# Side-chain swaps in a minibinder against a bacterial HpcH/HpaI aldolase/citrate lyase domain-containing protein

The target is a bacterial HpcH/HpaI aldolase/citrate lyase domain-containing protein.

Target sequence: MEIRIERSSLIMPVNVSRFVERAWTRGVEQITLVLEDSVAPNQKEDARKLVKEAIGIAARGGASISVRINKDNIEKVLKASIWPGLYGILMTKVESVEEVQLADKFIGDLERERGIGKGTIKIKPLIESAIGVWNAFSIATASERICQFGDVAAGHNSRFRN

Starting binder sequence: MKLHFKVLEYEDEDGNYMANVYFSDDPELLKEPLDNPLPDVLFSKKEHAEAFLEILREIIREQ

Structure prediction before any mutation:
Amino acid sequence: MEIRIERSSLIMPVNVSRFVERAWTRGVEQITLVLEDSVAPNQKEDARKLVKEAIGIAARGGASISVRINKDNIEKVLKASIWPGLYGILMTKVESVEEVQLADKFIGDLERERGIGKGTIKIKPLIESAIGVWNAFSIATASERICQFGDVAAGHNSRFRN
Amino acid sequence: MKLHFKVLEYEDEDGNYMANVYFSDDPELLKEPLDNPLPDVLFSKKEHAEAFLEILREIIREQ
């Protein structure tokens, strides 16, 4: 099996339609749609309304589509983000197992409500704090949704080590 | 049981540091970490990844 060293990805705000409309034409392996952090505060509600359509558009080229979210208002944000065709949720600033377990519960409810197979939507926890570092192994094993499978960007200048 | 890990370091499309740390109790699965459903975490700062790896290496050495 060949190691994939030059994977490619794009990251863009979900509410910039020209970026979303063109993303799938670039032949990248992953597209991350950003909700919350790179969206102005007065645009966040409107941005949430766009996520379903954006997933469908971005997926046209076969890329894995993820939505990057903050953990604030996690139920509302997940309700806006979990749709058929989504690969996963990139959770920023994860610090605890409990945060992952809460997201896991909401995602499971939404999968059931929206006809998505149980366990389909993955979680990628981003560790960005000392508490997160301290808890990172427990966080990594907090949910079966946290697993490496399929396309993962091994972007420019990638290398494995121990 | 012994814990093993593998690190993938890379830059995203904007040149930002990224690292995944993959875990397994089966070192054979870590030979091809991208092909196996392995638990992992993602770091966006090298100092955070290195701090975590230092802790892991000490714990594993004591296995």

All structures and outcomes here are computed predictions of binding, and none has been measured.

## The binder's loops and third strand

The first step makes the swaps E13D, L38D and L42A in the binder, and is predicted to impair binding. In the starting design, E13 hydrogen-bonds to the backbone of target S9, L38 pairs its backbone with target Q148, and L42 pairs with target P125 and I127 while resting on L126. The variant cannot be placed reliably. Alanine would cover less of target L126, but any of the swaps could be responsible.

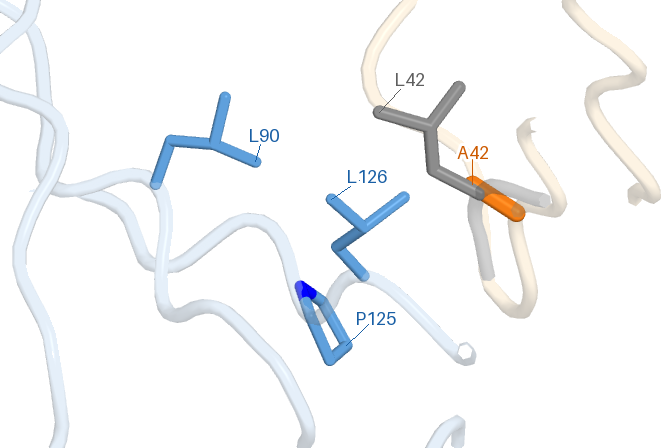
L42A, laid onto the earlier pose near target L90, P125 and L126, with the old side chain gray, the new one orange and target residues blue. Here and below, any dashes link polar atoms that lie close in one sampled model; the text follows the consensus of the predictions, so the two can differ.

With D35Q and E50Q, predicted affinity is essentially unchanged, and the starting design stays. Binder position 35 goes from no stable contact to brushing target V152, while neutralizing E50 removes its salt bridge with target R161. The pose shifts, and the binder's first strand loses contacts with target F160, R161 and N162, which suggests that this region contributes little.

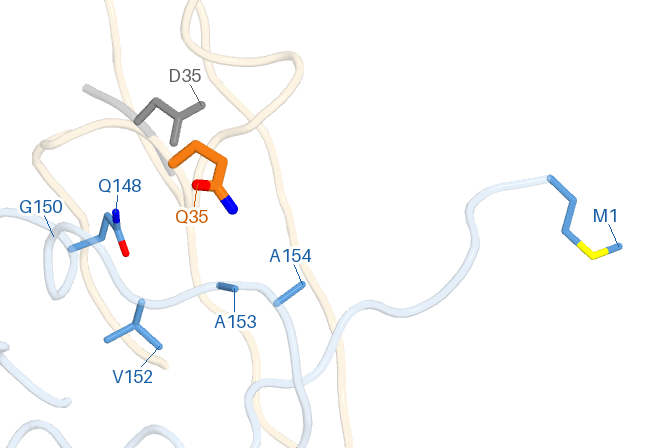
D35Q, with target Q148, G150 and V152.

The pair L34K and F43L scores below the starting design. Binder L34 lies against target F160 and bonds through its backbone to Q148, while binder F43 rests on target I127. The variant has no dependable pose, though a charge in place of leucine and a smaller group in place of phenylalanine could each weaken nonpolar packing.

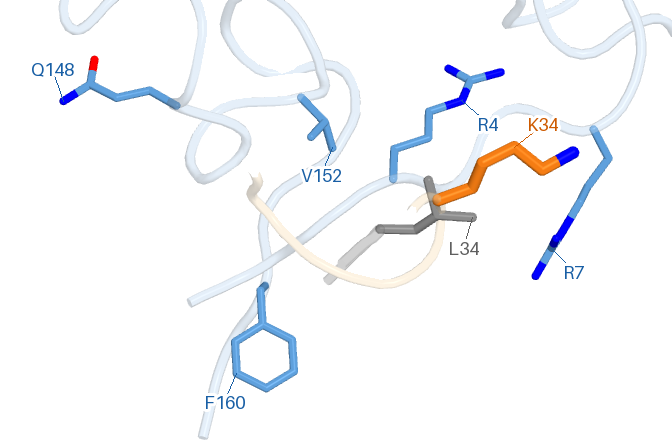
L34K, with target R7, Q148 and F160.

E13L with P33M leaves the modelled interaction about as strong as before, and neither is kept. Binder L13 trades a hydrogen bond to target S9 for packing on I11, and M33 gives up the proline's contact with target F160. In a shifted pose, the binder gains contacts with target C147, F149 and G150 and loses others along F160 to N162, changes that may offset each other.

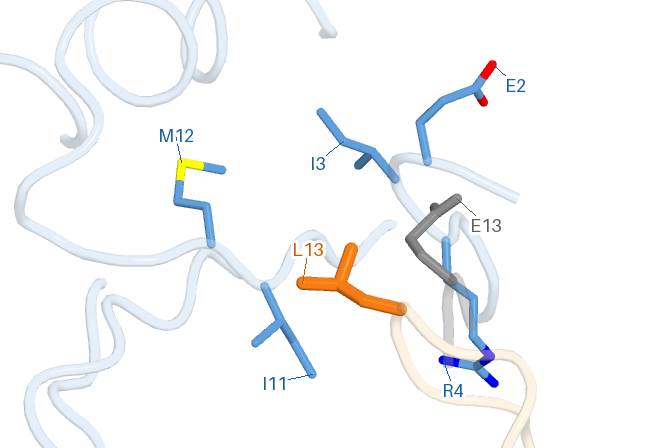
E13L, with the old binder laid onto the new pose, near target R4, I11 and M12.

## The first and second strands

The combination E11D, N36L and E50H is less likely to bind, by the model. Beforehand, binder E11 pairs its backbone with target H156, N36 grazes target Q148 and F149, and E50 forms the salt bridge with target R161. No reliable pose emerges. Since that bridge disappeared with E50Q at no clear cost, its loss alone is an unconvincing explanation.

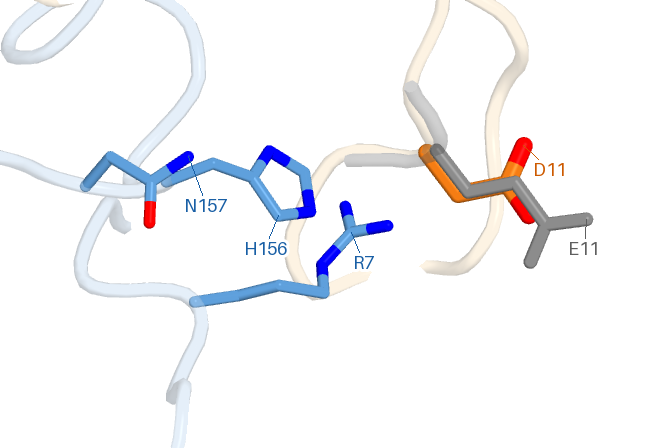
E11D, with target R7, H156 and N157.

Predicted affinity is lower with L8M and N20H, so the starting design stands. Binder L8 sits against target A154, R159 and F160, whereas N20 has no lasting partner. The model cannot settle this variant on the target, and the old contacts do not reveal which swap is at fault.

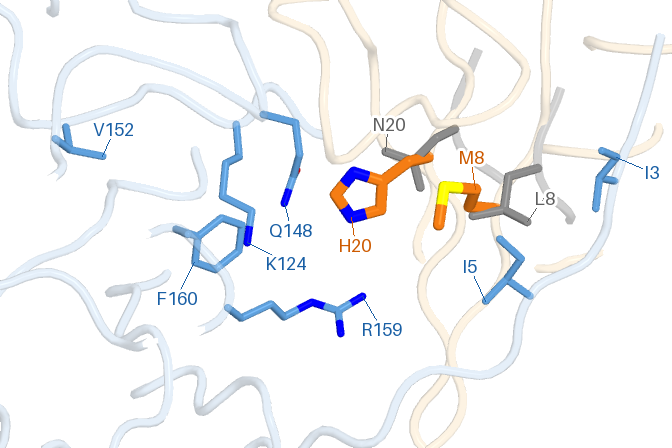
L8M and N20H, with target Q148, V152, R159 and F160.

Together, D12E and Y22F are predicted to improve binding, and this variant becomes the best design so far. The longer E12 reaches a hydrogen bond with target S9 that aspartate did not make, and F22 keeps the tyrosine's packing on target Q148 without the hydroxyl. The pose shifts too: binder E13 forms a salt bridge with target R26, binder L42 packs against target P125, and the first strand loses contacts with target F160 to N162. The gain cannot be assigned to either swap.

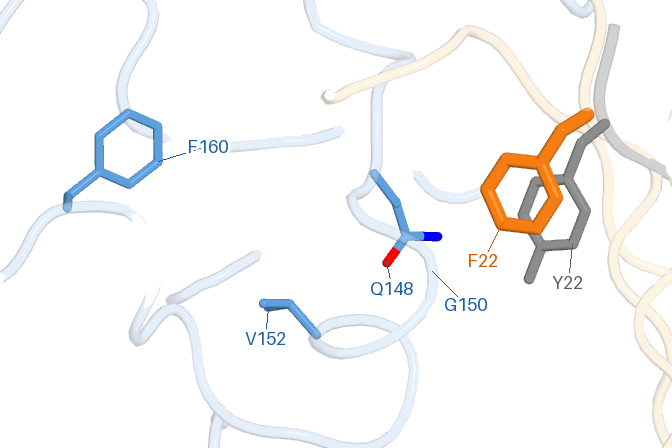
Y22F, with target Q148, G150, V152 and F160.

## The third strand and its surroundings

The modelled interaction gets much stronger with L8I and D40F, and both are carried forward. Binder position 8, by now only skimming target R4 and G150, loses even that touch. At binder position 40, aspartate met only target Q148, but phenylalanine lies against target K124, P125, I146, C147 and Q148. A broad ring suits this partly nonpolar surface better than a short, charged group, so it is the likelier cause, although it is not tested alone. Binder M18 also gains packing on target L126, while E12 loses its bond to target S9.

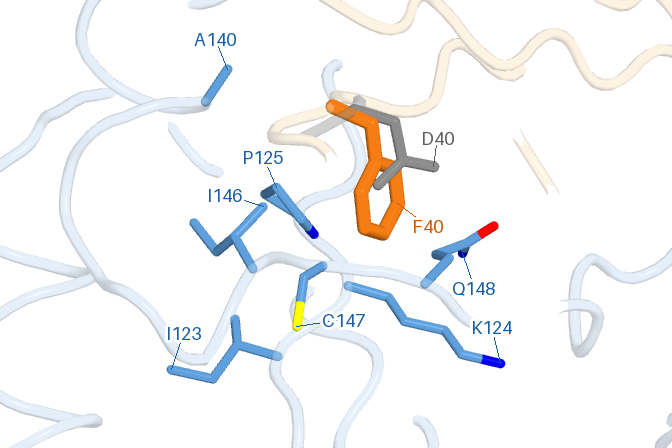
D40F, with target K124, P125, I146, C147 and Q148.

N20F with V41L scores far below the best design so far and yields no trustworthy pose. Binder N20 only grazes target Q148, but V41 nestles among target P125, I127, A136, I139 and A140. Leucine may be too long for that hydrophobic site, and it favors a strand less than valine does. The added bulk at position 20 could also interfere.

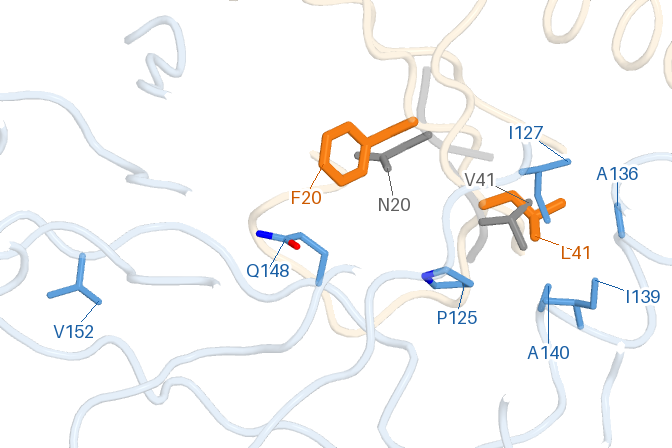
V41L and N20F, with target P125, I127, A136, I139, A140 and Q148.

The next step, F23P and L34F, is predicted to impair binding severely. Binder F23 covers target F137 and A140, and the backbone of L34 now pairs with target G150. Proline lacks an amide hydrogen and could distort the binder's second strand, but without a reliable pose its effect cannot be separated from that of F34.

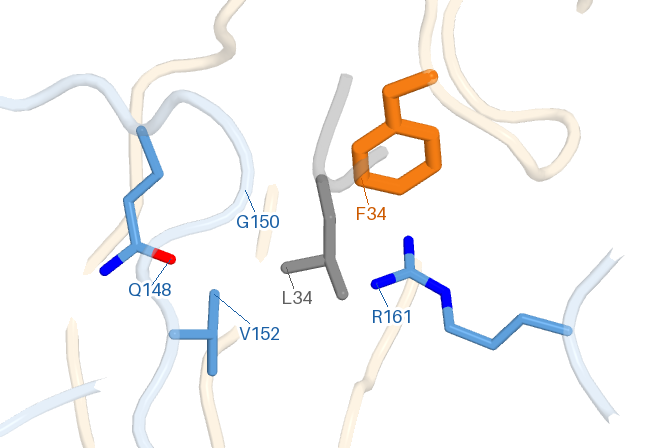
L34F, laid onto the earlier pose near target Q148, G150 and V152.

With L42P and H48E, the design is far less likely to bind, by the model, and it adopts a different pose. Binder position 42 loses its backbone pairing with target P125 and I127 and its packing on L126, and merely brushes target I11, D37 and R68. Binder position 48 leaves target E128, S129 and V133 for S9 and I11. Proline cannot donate a backbone hydrogen bond, and glutamate may be repelled by target E128, so either could dislodge the binder.

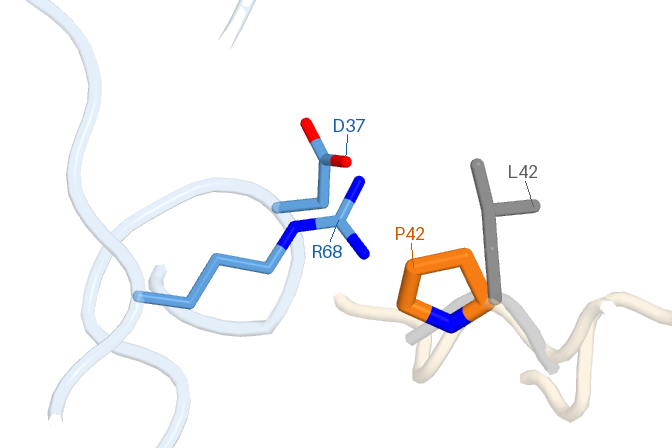
L42P, with the old binder laid onto the new pose, near target D37 and R68.

Predicted affinity is higher after N36S, L38V and P39K, giving a new best design so far. Binder S36 touches target Q148 and F149 as lightly as asparagine did, but V38 restores the backbone pairing with target Q148 that had faded from this position. Binder K39 exchanges proline's packing on target A140 and T141 for hydrogen bonds to the backbone of target S143 and I146. The added bonds plausibly secure the entrance to the third strand, and the binder's second helix also gains packing on target V133 and F137.

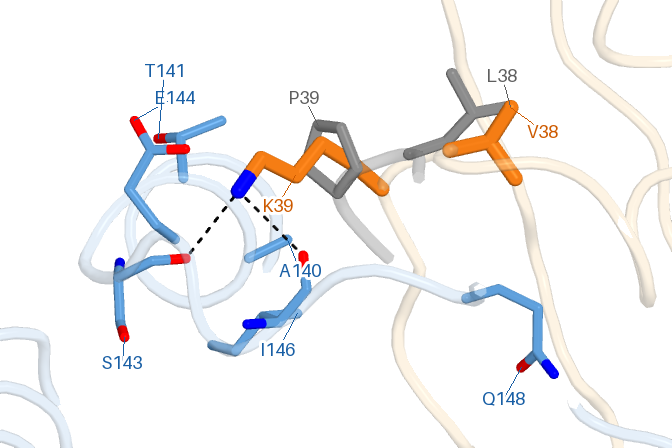
P39K and L38V, with target A140, T141, S143, I146 and Q148.

The variant with Y10F and F23L scores above its parent and takes over as the best design so far. Binder position 10 goes from packing on target R7 to skimming I3, R4 and I5. Binder L23 retains target F137 but no longer reaches A140 or T141. Elsewhere, binder L34 gains target E6, while L56 and I59 come away from target F137. These mostly reduced contacts do not explain the gain.

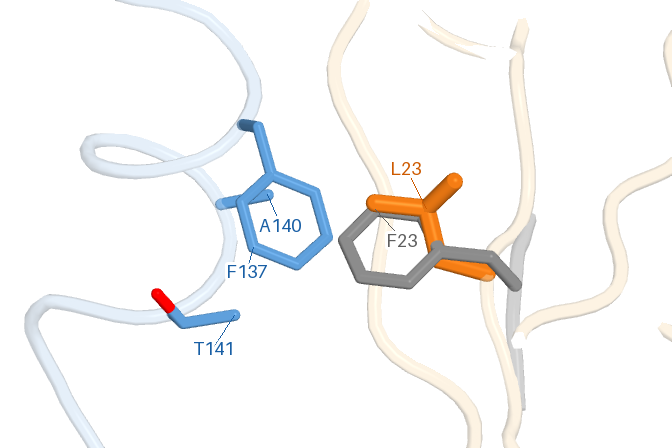
F23L, with target F137, A140 and T141.

## The strand pairing and its flanking loops and helix

F40L and F52M make the modelled interaction much weaker. Binder L40 only grazes target P125, I146 and Q148, where the ring had packed broadly. In the binder's second helix, M52 holds target A136 but loses F137. The backbone pairing of binder S36 with target F149, present in the best design so far, also disappears. Both swaps remove an aromatic surface, so both may contribute.

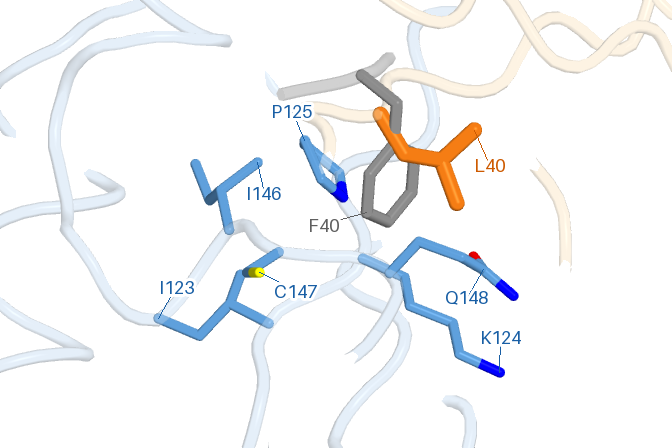
F40L, with target K124, P125, I146, C147 and Q148.

E13A with R61K makes no clear difference to predicted affinity and is not retained. Binder position 13 goes from packing on target L10 to a faint touch on S9, and position 61 has no steady partner as arginine or lysine. Binder contacts with target M1 and E6 also lapse, so these appear to be peripheral.

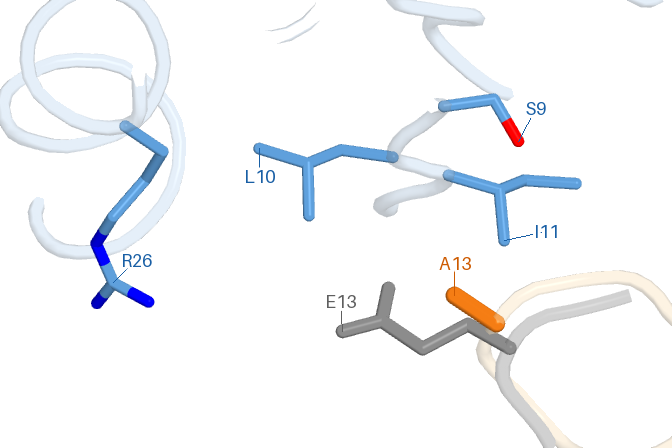
E13A, with target S9, L10, I11 and R26.

The step combining K39P and F40I is predicted to impair binding greatly. Proline returns binder position 39 to target A140, without lysine's hydrogen bonds. Binder I40 keeps target I146, C147 and Q148 but misses K124 and P125, and the binder loop loses its backbone pairing with target Q148 and F149. An earlier design with P39 and F40 fared well, which casts suspicion on the missing ring without proving the point.

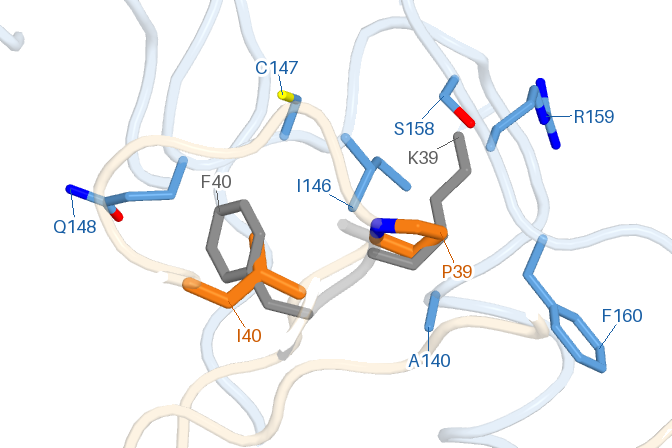
F40I and K39P, with target A140, I146, C147 and Q148.

Predicted affinity is far lower with S36Y and L42W. Binder W42 keeps the leucine's contacts with target P125, L126 and I127, whereas Y36 loses the backbone pairing with target F149. Nearby, binder D35 loses a salt bridge with target R7, and binder P37 comes off target F149. The visible damage is in the loop, suggesting that tyrosine fits poorly there, though tryptophan's bulk may also matter.

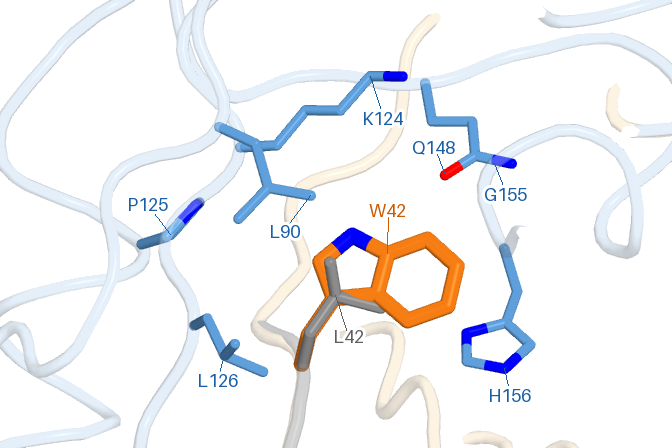
L42W, with target L90, K124, P125 and L126.

F10L, S36H and F40L together score far below the best design so far. Binder L10 gains packing on target E6, but H36 loses the pairing with target F149, and L40 keeps only target Q148. The pose shifts, and binder V41 loses target I127. The pattern echoes the earlier variants with a larger residue at 36 or a smaller one at 40.

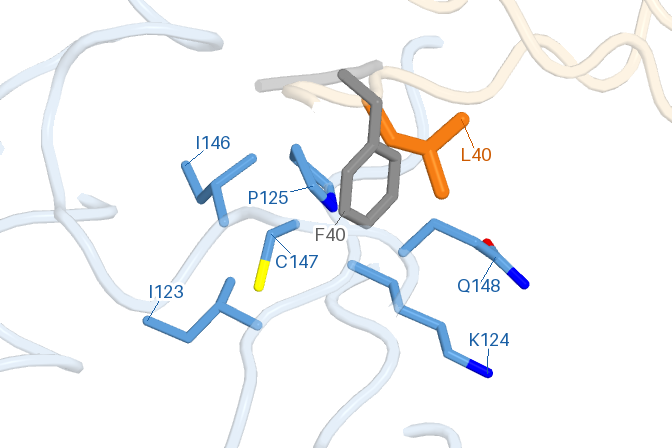
F40L, with target K124, P125, I146, C147 and Q148.

## The complex as a whole

The best design overall is the one reached with Y10F and F23L, which also carries L8I, D12E, Y22F, N36S, L38V, P39K and D40F. Its predicted affinity is far higher than the starting design's, and its interface is modelled with confidence.

Final binder sequence: MKLHFKVIEFEEEDGNYMANVFLSDDPELLKEPLDSPVKFVLFSKKEHAEAFLEILREIIREQ

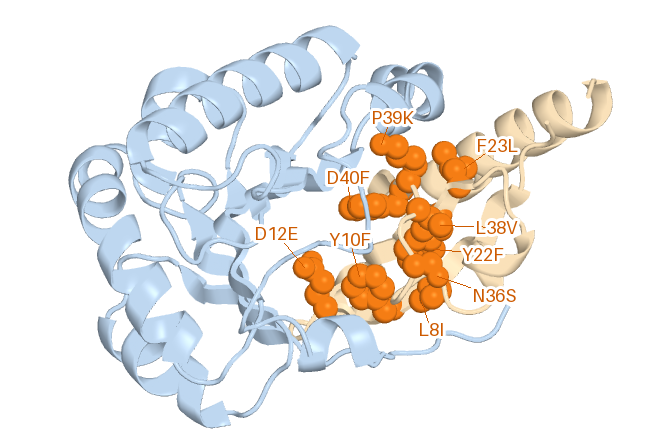
The final complex, with the target pale blue, the binder pale orange and the side chains that differ from the start as orange spheres.

The predictions favor a binder that pairs its backbone with the target's, through position 42 with target P125 and I127 and through positions 36 and 38 with target F149 and Q148. The clearest side-chain preference is phenylalanine at binder position 40, spanning target K124, P125 and I146 to Q148. Around it, the favored binder has a small serine at 36, valine at 38 and 41, a hydrogen-bonding lysine at 39 and leucine at 42. Its nonpolar L23, F52 and I55 cover target W134, A136 and F137, with binder H48 beside target E128. Binder positions 13 and 61 appear tolerant, and contacts with target F160 to N162 seem dispensable.

The model disfavors variants with proline in the binder's second or third strand, an aliphatic residue at 40, extra bulk at 36, 41 or 42, or an acid at 48. Because every step changes several residues at once, these remain inferences about the individual positions.